Nanobody variants against the divalent-cation tolerance protein CutA

The starting design is a nanobody (VHH) with no reliably modelled position on its target, CutA from Gimesia. All structures and outcomes here come from computation, not from experiment.

Target sequence: MSIITTGHIFLKRPYEVANATALKQVLQEQGGELHGSSDERYWELIKHQLIITIKVQPITELLDQCQTELSLLGLAPDDVPEVITVEGLMESIDLCQSITDQLASSLAGVTGGAEHCH

Starting nanobody: EVQLVESGGGLVQPGGSLRLSCAASGFTFSDSIMGWFRQAPGQEREFVALIPPTSGRGDYEDSAKGRFTISRDNAKNTVYLQMNSLKPEDTGVYFCAAIDSLPMSTSSFDYWGQGTQVTVSS

Structure prediction before any mutation:
């Protein structure tokens, strides 16, 4: 049984000030409680008792998990240095998909990022 | 390497309580999602509860809500499951599990303990 829903956003540029600012703004606009790590690469968002985690990692740490999605998007790992992962329990799937879509849209203007389906 | 060691299982009457502990080592516990699963004889292992590292907020499968509480102590690298109002259908081997780093695997945890037996006699 799958108990976790996962969305990925592939960044075509390293995670730096511009895309970090855009990510934080999208998360702040969700409302609820937002808890971030000091390097702003890990977040827990709590809204209406739903818990969403957001993490920014190098693609090299996620190659096995992302190979199918990269192939479907026509992207090579060298083209996408970093990935944002949005996760939660299945009861939060609508919120996870909404956050993933908003991040992909906001970051496309900054990084040329690609959204994947999940 | 990674070790998860469960304790606190035992024999208890229906309506009773048990507190399970899981001592963890070999990974950064404070960055990990911890969970509990259980397996009755002849059945598949089923999800019971999980707790992410930063908020400390537990999530539960439906039958555990209101009866079980997952908690963690990052200073002791330990996760707990307080089980109240136990029923015979709670009988099984309880496994501690961990996801060492994000993203969480969609259908499974990365590391598993050996399990501790919980028996609720009717």
């Amino acid at each position: 049984m799958s108990i976790i829903t996962t969305g990925h956003i592939f960044l075509k540029r390293p995670y730096e000030v511009a895309n970090a600012t855009a990510l934080k703004q999208v998360l702040q606009e969700q409302g609820g409680e937002l808890h971030g790590s000091s390097d702003e690469r890990y977040w827990e968002l709590i809204k209406h008792q739903l818990i969403i985690t957001i993490k920014v990692q190098p693609i090299t740490e996620l190659l096995d998990q992302c190979q199918t999605e990269l192939s479907l998007l026509g992207l090579a790992p060298d083209d996408v240095p970093e990935v944002i992962t949005v996760e939660g329990l299945m009861e939060s799937i609508d919120l996870c998909q909404s956050i993933t879509d908003q991040l992909a849209s906001s970051l496309a203007g900054v990084t040329g990022g690609a959204e994947h389906c999940h | 390497e990674v070790q998860l060691v469960e304790s606190g299982g035992g024999l208890v009457q229906p309506g009773g309580s048990l507190r399970l502990s899981c001592a963890a080592s070999g990974f950064t516990f404070s960055d990990s999602i911890m969970g509990w699963f259980r397996q009755a004889p002849g059945q598949e292992r089923e999800f019971v509860a999980l707790i992410p590292p930063t908020s400390g907020r537990g999530d539960y499968e439906d039958s555990a809500k209101g009866r079980f509480t997952i908690s963690r102590d990052n200073a002791k690298n330990t996760v707990y499951l307080q089980m109240n109002s136990l029923k015979p259908e709670d009988t099984g081997v309880y496994f501690c599990a961990a996801i060492d780093s994000l993203p969480m695997s969609t259908s499974s945890f990365d590391y598993w303990g050996q399990g501790t037996q919980v028996t609720v006699s009717s």

Residues are numbered sequentially along each chain, not by an antibody scheme. Every substitution is in the nanobody, and each variant is made from and compared with the reference, the best design so far.

What does L102S/P103R in CDR3 do to the starting design?

Prediction: Predicted binding is essentially unchanged. Replacing leucine and proline with polar residues leaves the nanobody without a dependable placement, so there are no contacts to compare. The starting design remains the reference.

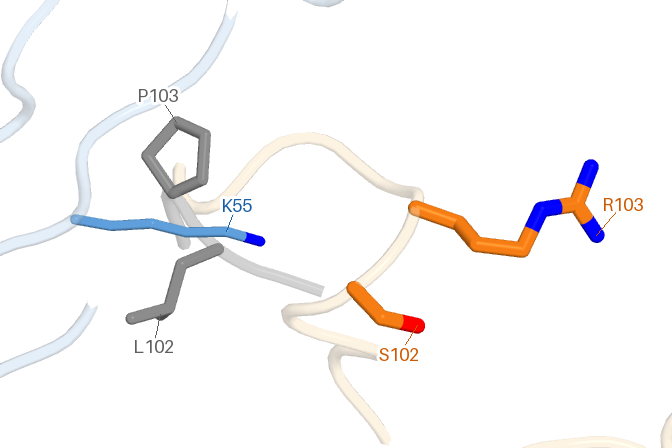
L102S/P103R near target K55, with old side chains in gray, new ones in orange and target residues in blue. Dashes in these pictures mark polar contacts in a single prediction; a bond that most other predictions lack is treated as absent in the text.

What happens with T54K in CDR2?

Prediction: Predicted affinity is higher, and the nanobody now takes up a defined position. The lysine rests against target S37, Y42 and E44, and forms a backbone hydrogen bond with E44. Its long side chain probably covers this surface better than threonine can, and its charge may suit the nearby glutamate, although no salt bridge is seen. T54K is carried forward.

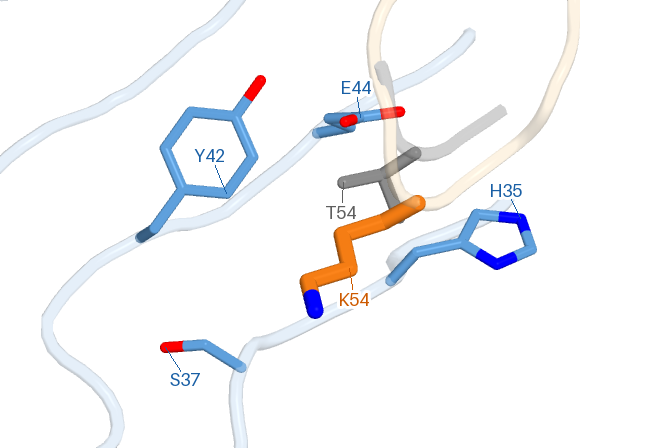
T54K with target H35, S37, Y42 and E44.

How does G58A/S107G, spanning CDR2 and CDR3, compare?

Prediction: This variant is predicted to bind far more weakly. In the reference, nanobody G58 only grazes target I51, and nanobody S107 lightly meets target I4, T6 and E87. The variant has no reliable placement, which such faint contacts do not explain. Removing one glycine and adding another may alter the shapes the loops prefer.

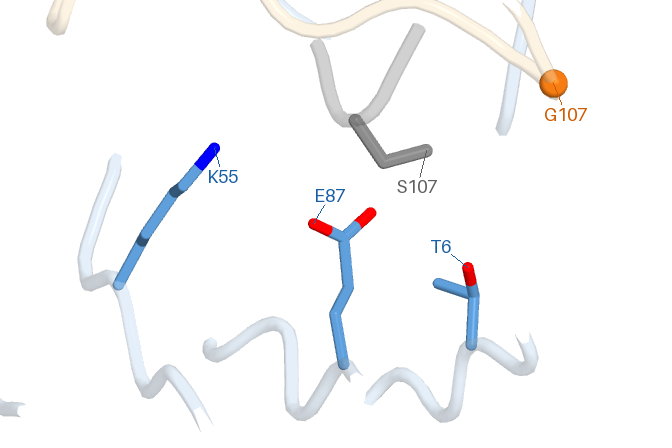
S107G with target T6, K55 and E87.

What is the effect of L50E/G58P, both in CDR2?

Prediction: Predicted binding is greatly reduced. Nanobody L50 and G58 lie at the fringe of target L89 and I51, respectively, and after the change the complex has no settled arrangement. Glutamate brings a charge toward a hydrophobic patch, while proline restricts the backbone. Either could be responsible.

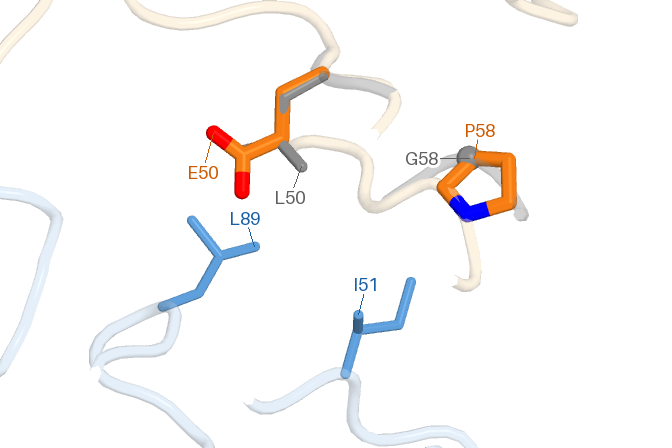
L50E/G58P with target I51 and L89.

How does K54S/S107K fare?

Prediction: Predicted affinity decreases sharply, and the nanobody's position becomes uncertain. Serine is probably too short to lie across target S37, Y42 and E44 as the lysine does, which agrees with the lack of a defined position when threonine is there. The new lysine at 107 may contribute too.

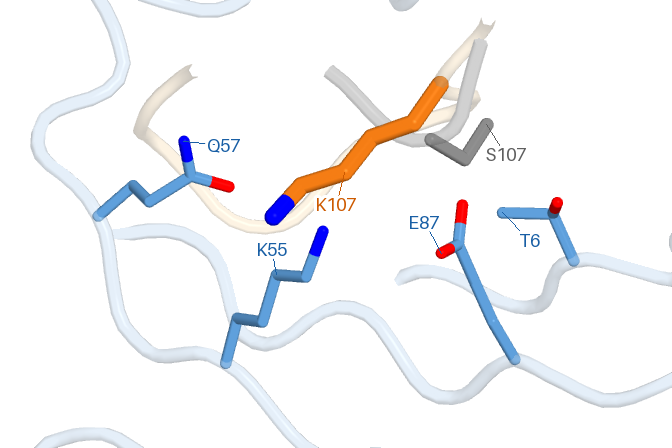
S107K with target T6, K55, Q57 and E87.

What follows from P103R/T106W in CDR3?

Prediction: Predicted binding is improved, and the nanobody shifts on the target. Before, its P103 only brushes target E61, and its T106 skims target K55, Q57, L62 and Q65. Now the tryptophan nestles against target I4, I51, T53, E87, G88 and L89, with a hydrogen bond to T53 and a backbone hydrogen bond to E87. Its broad ring seems well suited to this partly hydrophobic strand surface.

The arginine lies against target Q57 and E61, making a backbone hydrogen bond to the first and a salt bridge to the second, though it also nears the target's positive R41. Nanobody M104 gains a backbone hydrogen bond to target K55, and nanobody S105 a hydrogen bond to target E87. This variant cannot apportion credit between the substitutions, and both enter the reference.

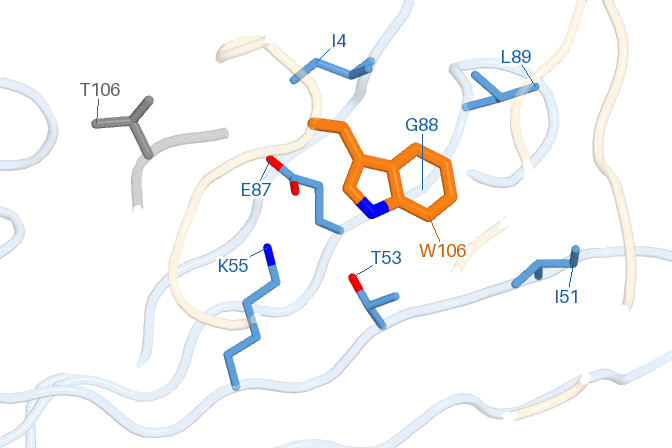
T106W with target I4, I51, T53, K55, E87, G88 and L89.

What does G58L/S107R do?

Prediction: The pair is predicted to diminish binding severely. Nanobody G58 and S107 make only glancing contact with target I51 and I4, respectively, yet with leucine and arginine no convincing placement remains. A disturbed loop shape is plausible, but the effects of the substitutions cannot be separated.

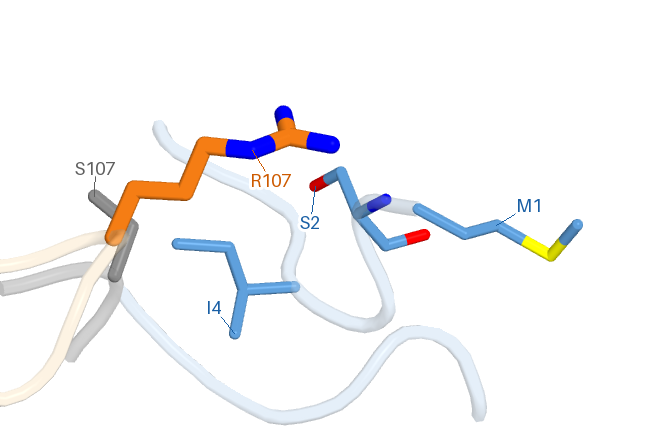
S107R with target M1, S2 and I4.

What about S101Y in CDR3?

Prediction: Predicted affinity is lower. The serine has no consistent partner, whereas the tyrosine leans on target Y42 and makes a backbone hydrogen bond to target K55. Meanwhile, nanobody P52, L102 and R103 lose their packing against target I51, Y42 and Q57, respectively. The ring appears to win its place at the expense of existing contacts.

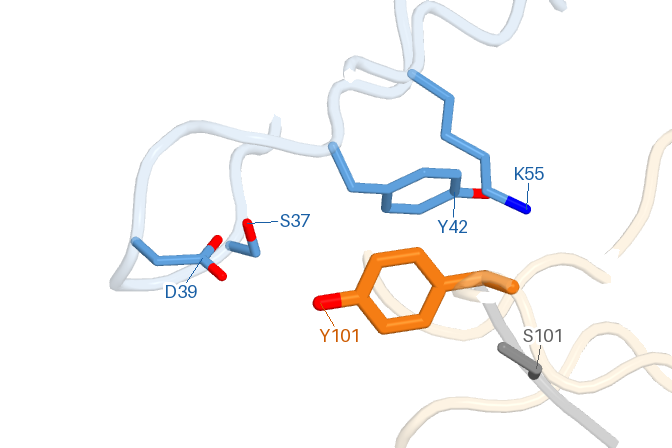
S101Y with target S37, D39, Y42 and K55.

How does S55M/R103E compare with the reference?

Prediction: Predicted affinity is much lower, with no dependable model of the complex. Nanobody S55, in CDR2, fits against target H35, E44 and I46, bonding to E44 through both backbone and side chain. Methionine is larger and lacks the hydroxyl. At 103, glutamate would put a negative charge where arginine pairs with target E61. Both changes could hurt.

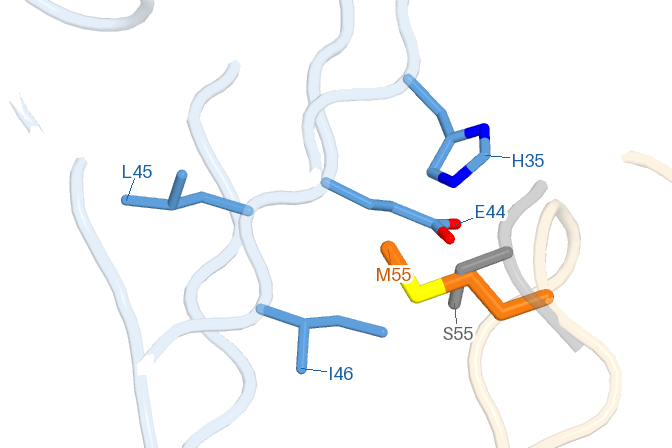
S55M with target H35, E44, L45 and I46.

What happens with W106F?

Prediction: The variant is predicted to bind more weakly. Phenylalanine still meets target T53 and E87, but loses the hydrogen bonds to them and the packing against target I4, I51, G88 and L89. Nanobody P52 also comes off target I51, and nanobody R103 loses its salt bridge to target E61. Tryptophan's larger ring, and perhaps its NH group, seem to matter beyond aromatic character alone.

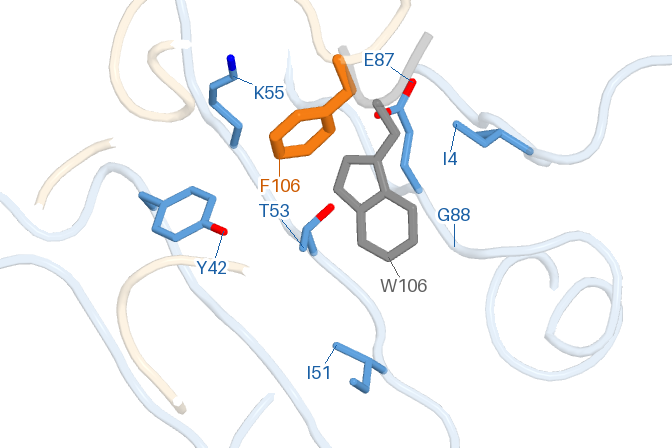
W106F with target I4, Y42, I51, T53, K55, E87 and G88.

What is the effect of S55W/R103Q?

Prediction: Predicted binding is strongly reduced, and the nanobody cannot be placed with confidence. Tryptophan removes the serine hydroxyl that bonds to target E44 and may crowd target H35 and I46. Glutamine gives up the charge that pairs with target E61. A need for a small residue at 55 would fit, though neither substitution there is tested alone.

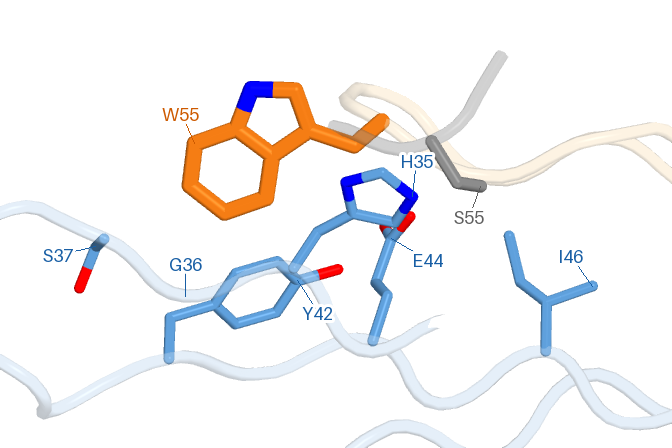
S55W with target H35, G36, S37, Y42, E44 and I46.

What does R103N do on its own?

Prediction: Predicted affinity stays about level. Asparagine keeps the backbone hydrogen bond to target Q57, while shedding the arginine's packing, its salt bridge to target E61 and its like-charge approach to target R41. Nanobody R57 and M104 gain packing against target I51 and K55, as nanobody P52 and L102 lose theirs against target I51 and Y42. The changes apparently balance, suggesting that the salt bridge is dispensable. The reference keeps R103.

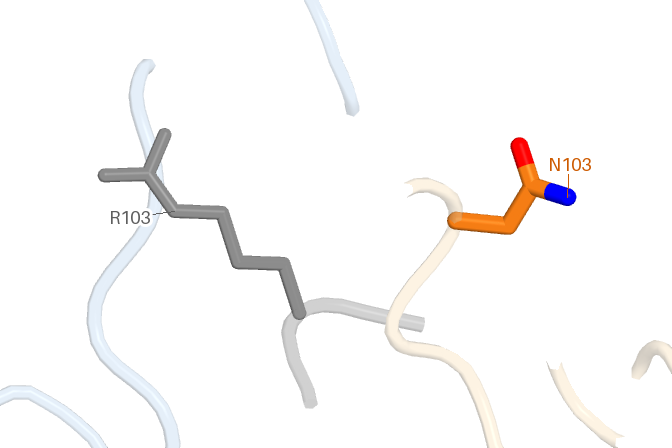
R103N, with no target residue near enough to draw.

How does P52I/M104G, in CDR2 and CDR3, fare?

Prediction: This pair is predicted to boost binding. Isoleucine sits against target E44 and I51 as proline does, and glycine preserves methionine's backbone hydrogen bond to target K55, so the contacts do not explain the gain. A snugger fit at 52 or a freer backbone at 104 is possible. Both substitutions are carried forward.

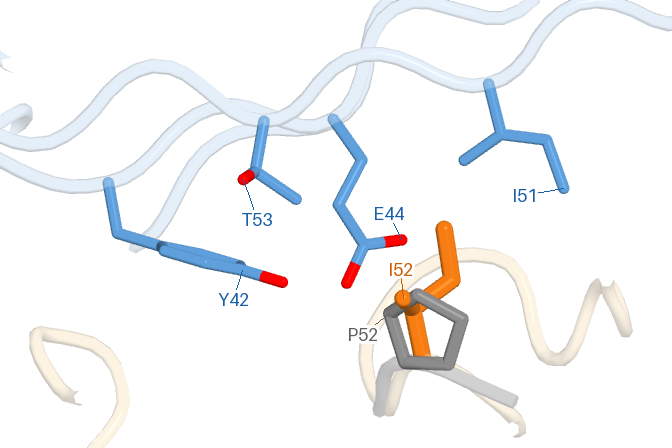
P52I with target Y42, E44, I51 and T53.

What follows from R57V in CDR2?

Prediction: Predicted affinity decreases. The arginine forms a salt bridge with target E33 and lies along target I46. Valine keeps the I46 contact and adds target I51, but cannot pair with the glutamate. The extra hydrophobic contact apparently does not repay the lost charge pair.

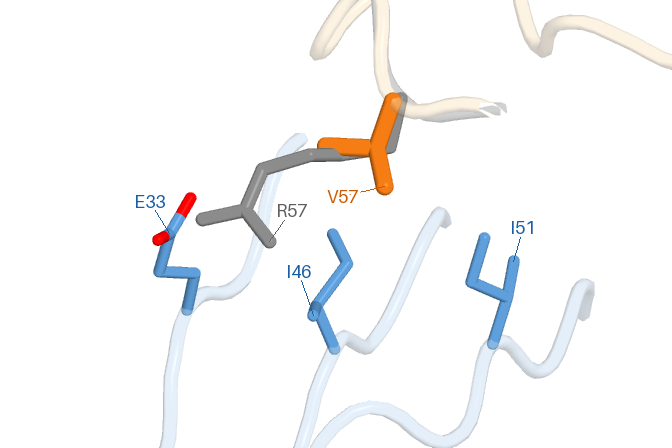
R57V with target E33, I46 and I51.

What about R103D?

Prediction: Predicted binding is reduced. In the current reference, the arginine no longer bridges to target E61, but retains its packing and backbone hydrogen bond with target Q57. Aspartate loses both and brings a negative charge close to E61. Since the similarly sized asparagine is tolerated in the previous reference, repulsion is a likely cause.

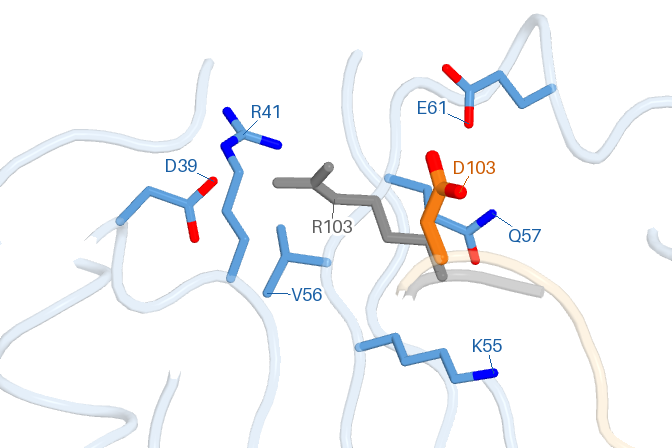
R103D with target D39, R41, K55, V56, Q57 and E61.

How does L102K/R103S compare?

Prediction: Predicted binding is roughly unchanged. Lysine takes over leucine's contact with target Y42 and adds a salt bridge to target D39, while nanobody S101 also settles against Y42. Serine at 103 keeps the backbone hydrogen bond to target Q57, without the packing or the like charge near target R41. The substitutions may each be neutral or may offset one another, and neither is retained.

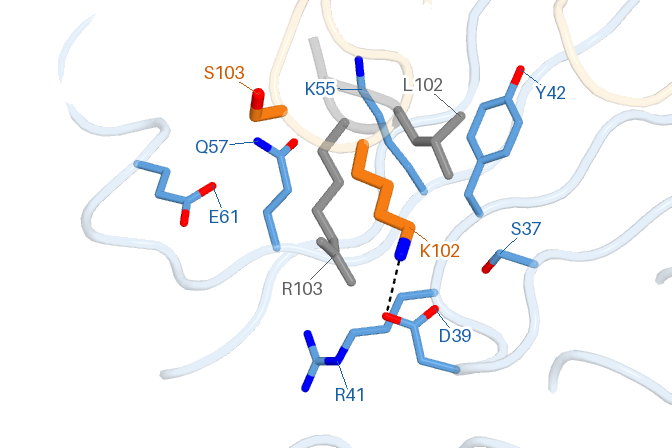
L102K/R103S with target S37, D39, R41, Y42, K55, Q57 and E61.

What does G58W do on its own?

Prediction: Predicted affinity decreases steeply. Despite its size, tryptophan only grazes target I51, just as glycine does. Nanobody D59 loses its packing against I51, and nanobody F37 picks up a contact with target M1. Every variant that replaces G58 fares much worse, which suggests that CDR2 relies on glycine's small size or backbone freedom.

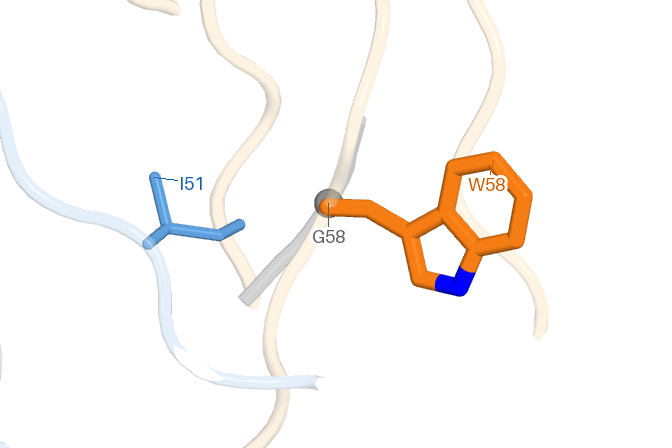
G58W with target I51.

The best design overall carries P52I/T54K/P103R/M104G/T106W. It has a confidently modelled interface and is predicted to bind far more tightly than the start.

Its sequence: EVQLVESGGGLVQPGGSLRLSCAASGFTFSDSIMGWFRQAPGQEREFVALIIPKSGRGDYEDSAKGRFTISRDNAKNTVYLQMNSLKPEDTGVYFCAAIDSLRGSWSSFDYWGQGTQVTVSS

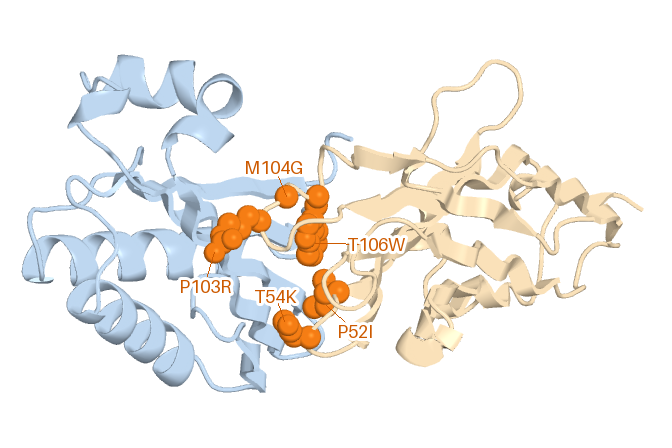
The whole final complex, with the target in pale blue, the nanobody in pale orange and side chains that differ from the start as orange spheres.

What does this target want from a binder?

The predictions favor covering the target's strands with both CDR2 and CDR3. In CDR2, they favor lysine at 54 across target S37, Y42 and E44, a small hydrogen-bonding serine at 55 against E44, and arginine at 57 to pair with target E33. In CDR3, they favor tryptophan at 106 on the patch around target I4, I51 and L89, supported by hydrogen bonds from nanobody positions 103, 104 and 105 to target Q57, K55 and E87, respectively. Isoleucine at 52 and glycine at 104 are favored as a pair, while 103 accepts arginine or asparagine. The framework adds F47 against target I3 and L89, and K65 paired with target E91, though neither position is varied.

The predictions argue against replacing the nanobody's G58, shrinking its W106, trading its R57 charge for valine, or placing tyrosine at 101 or an acid at 103. Less certainly, because the evidence comes from paired substitutions, they also disfavor a short residue at 54, bulk at 55, glutamate at 50 and changes at 107.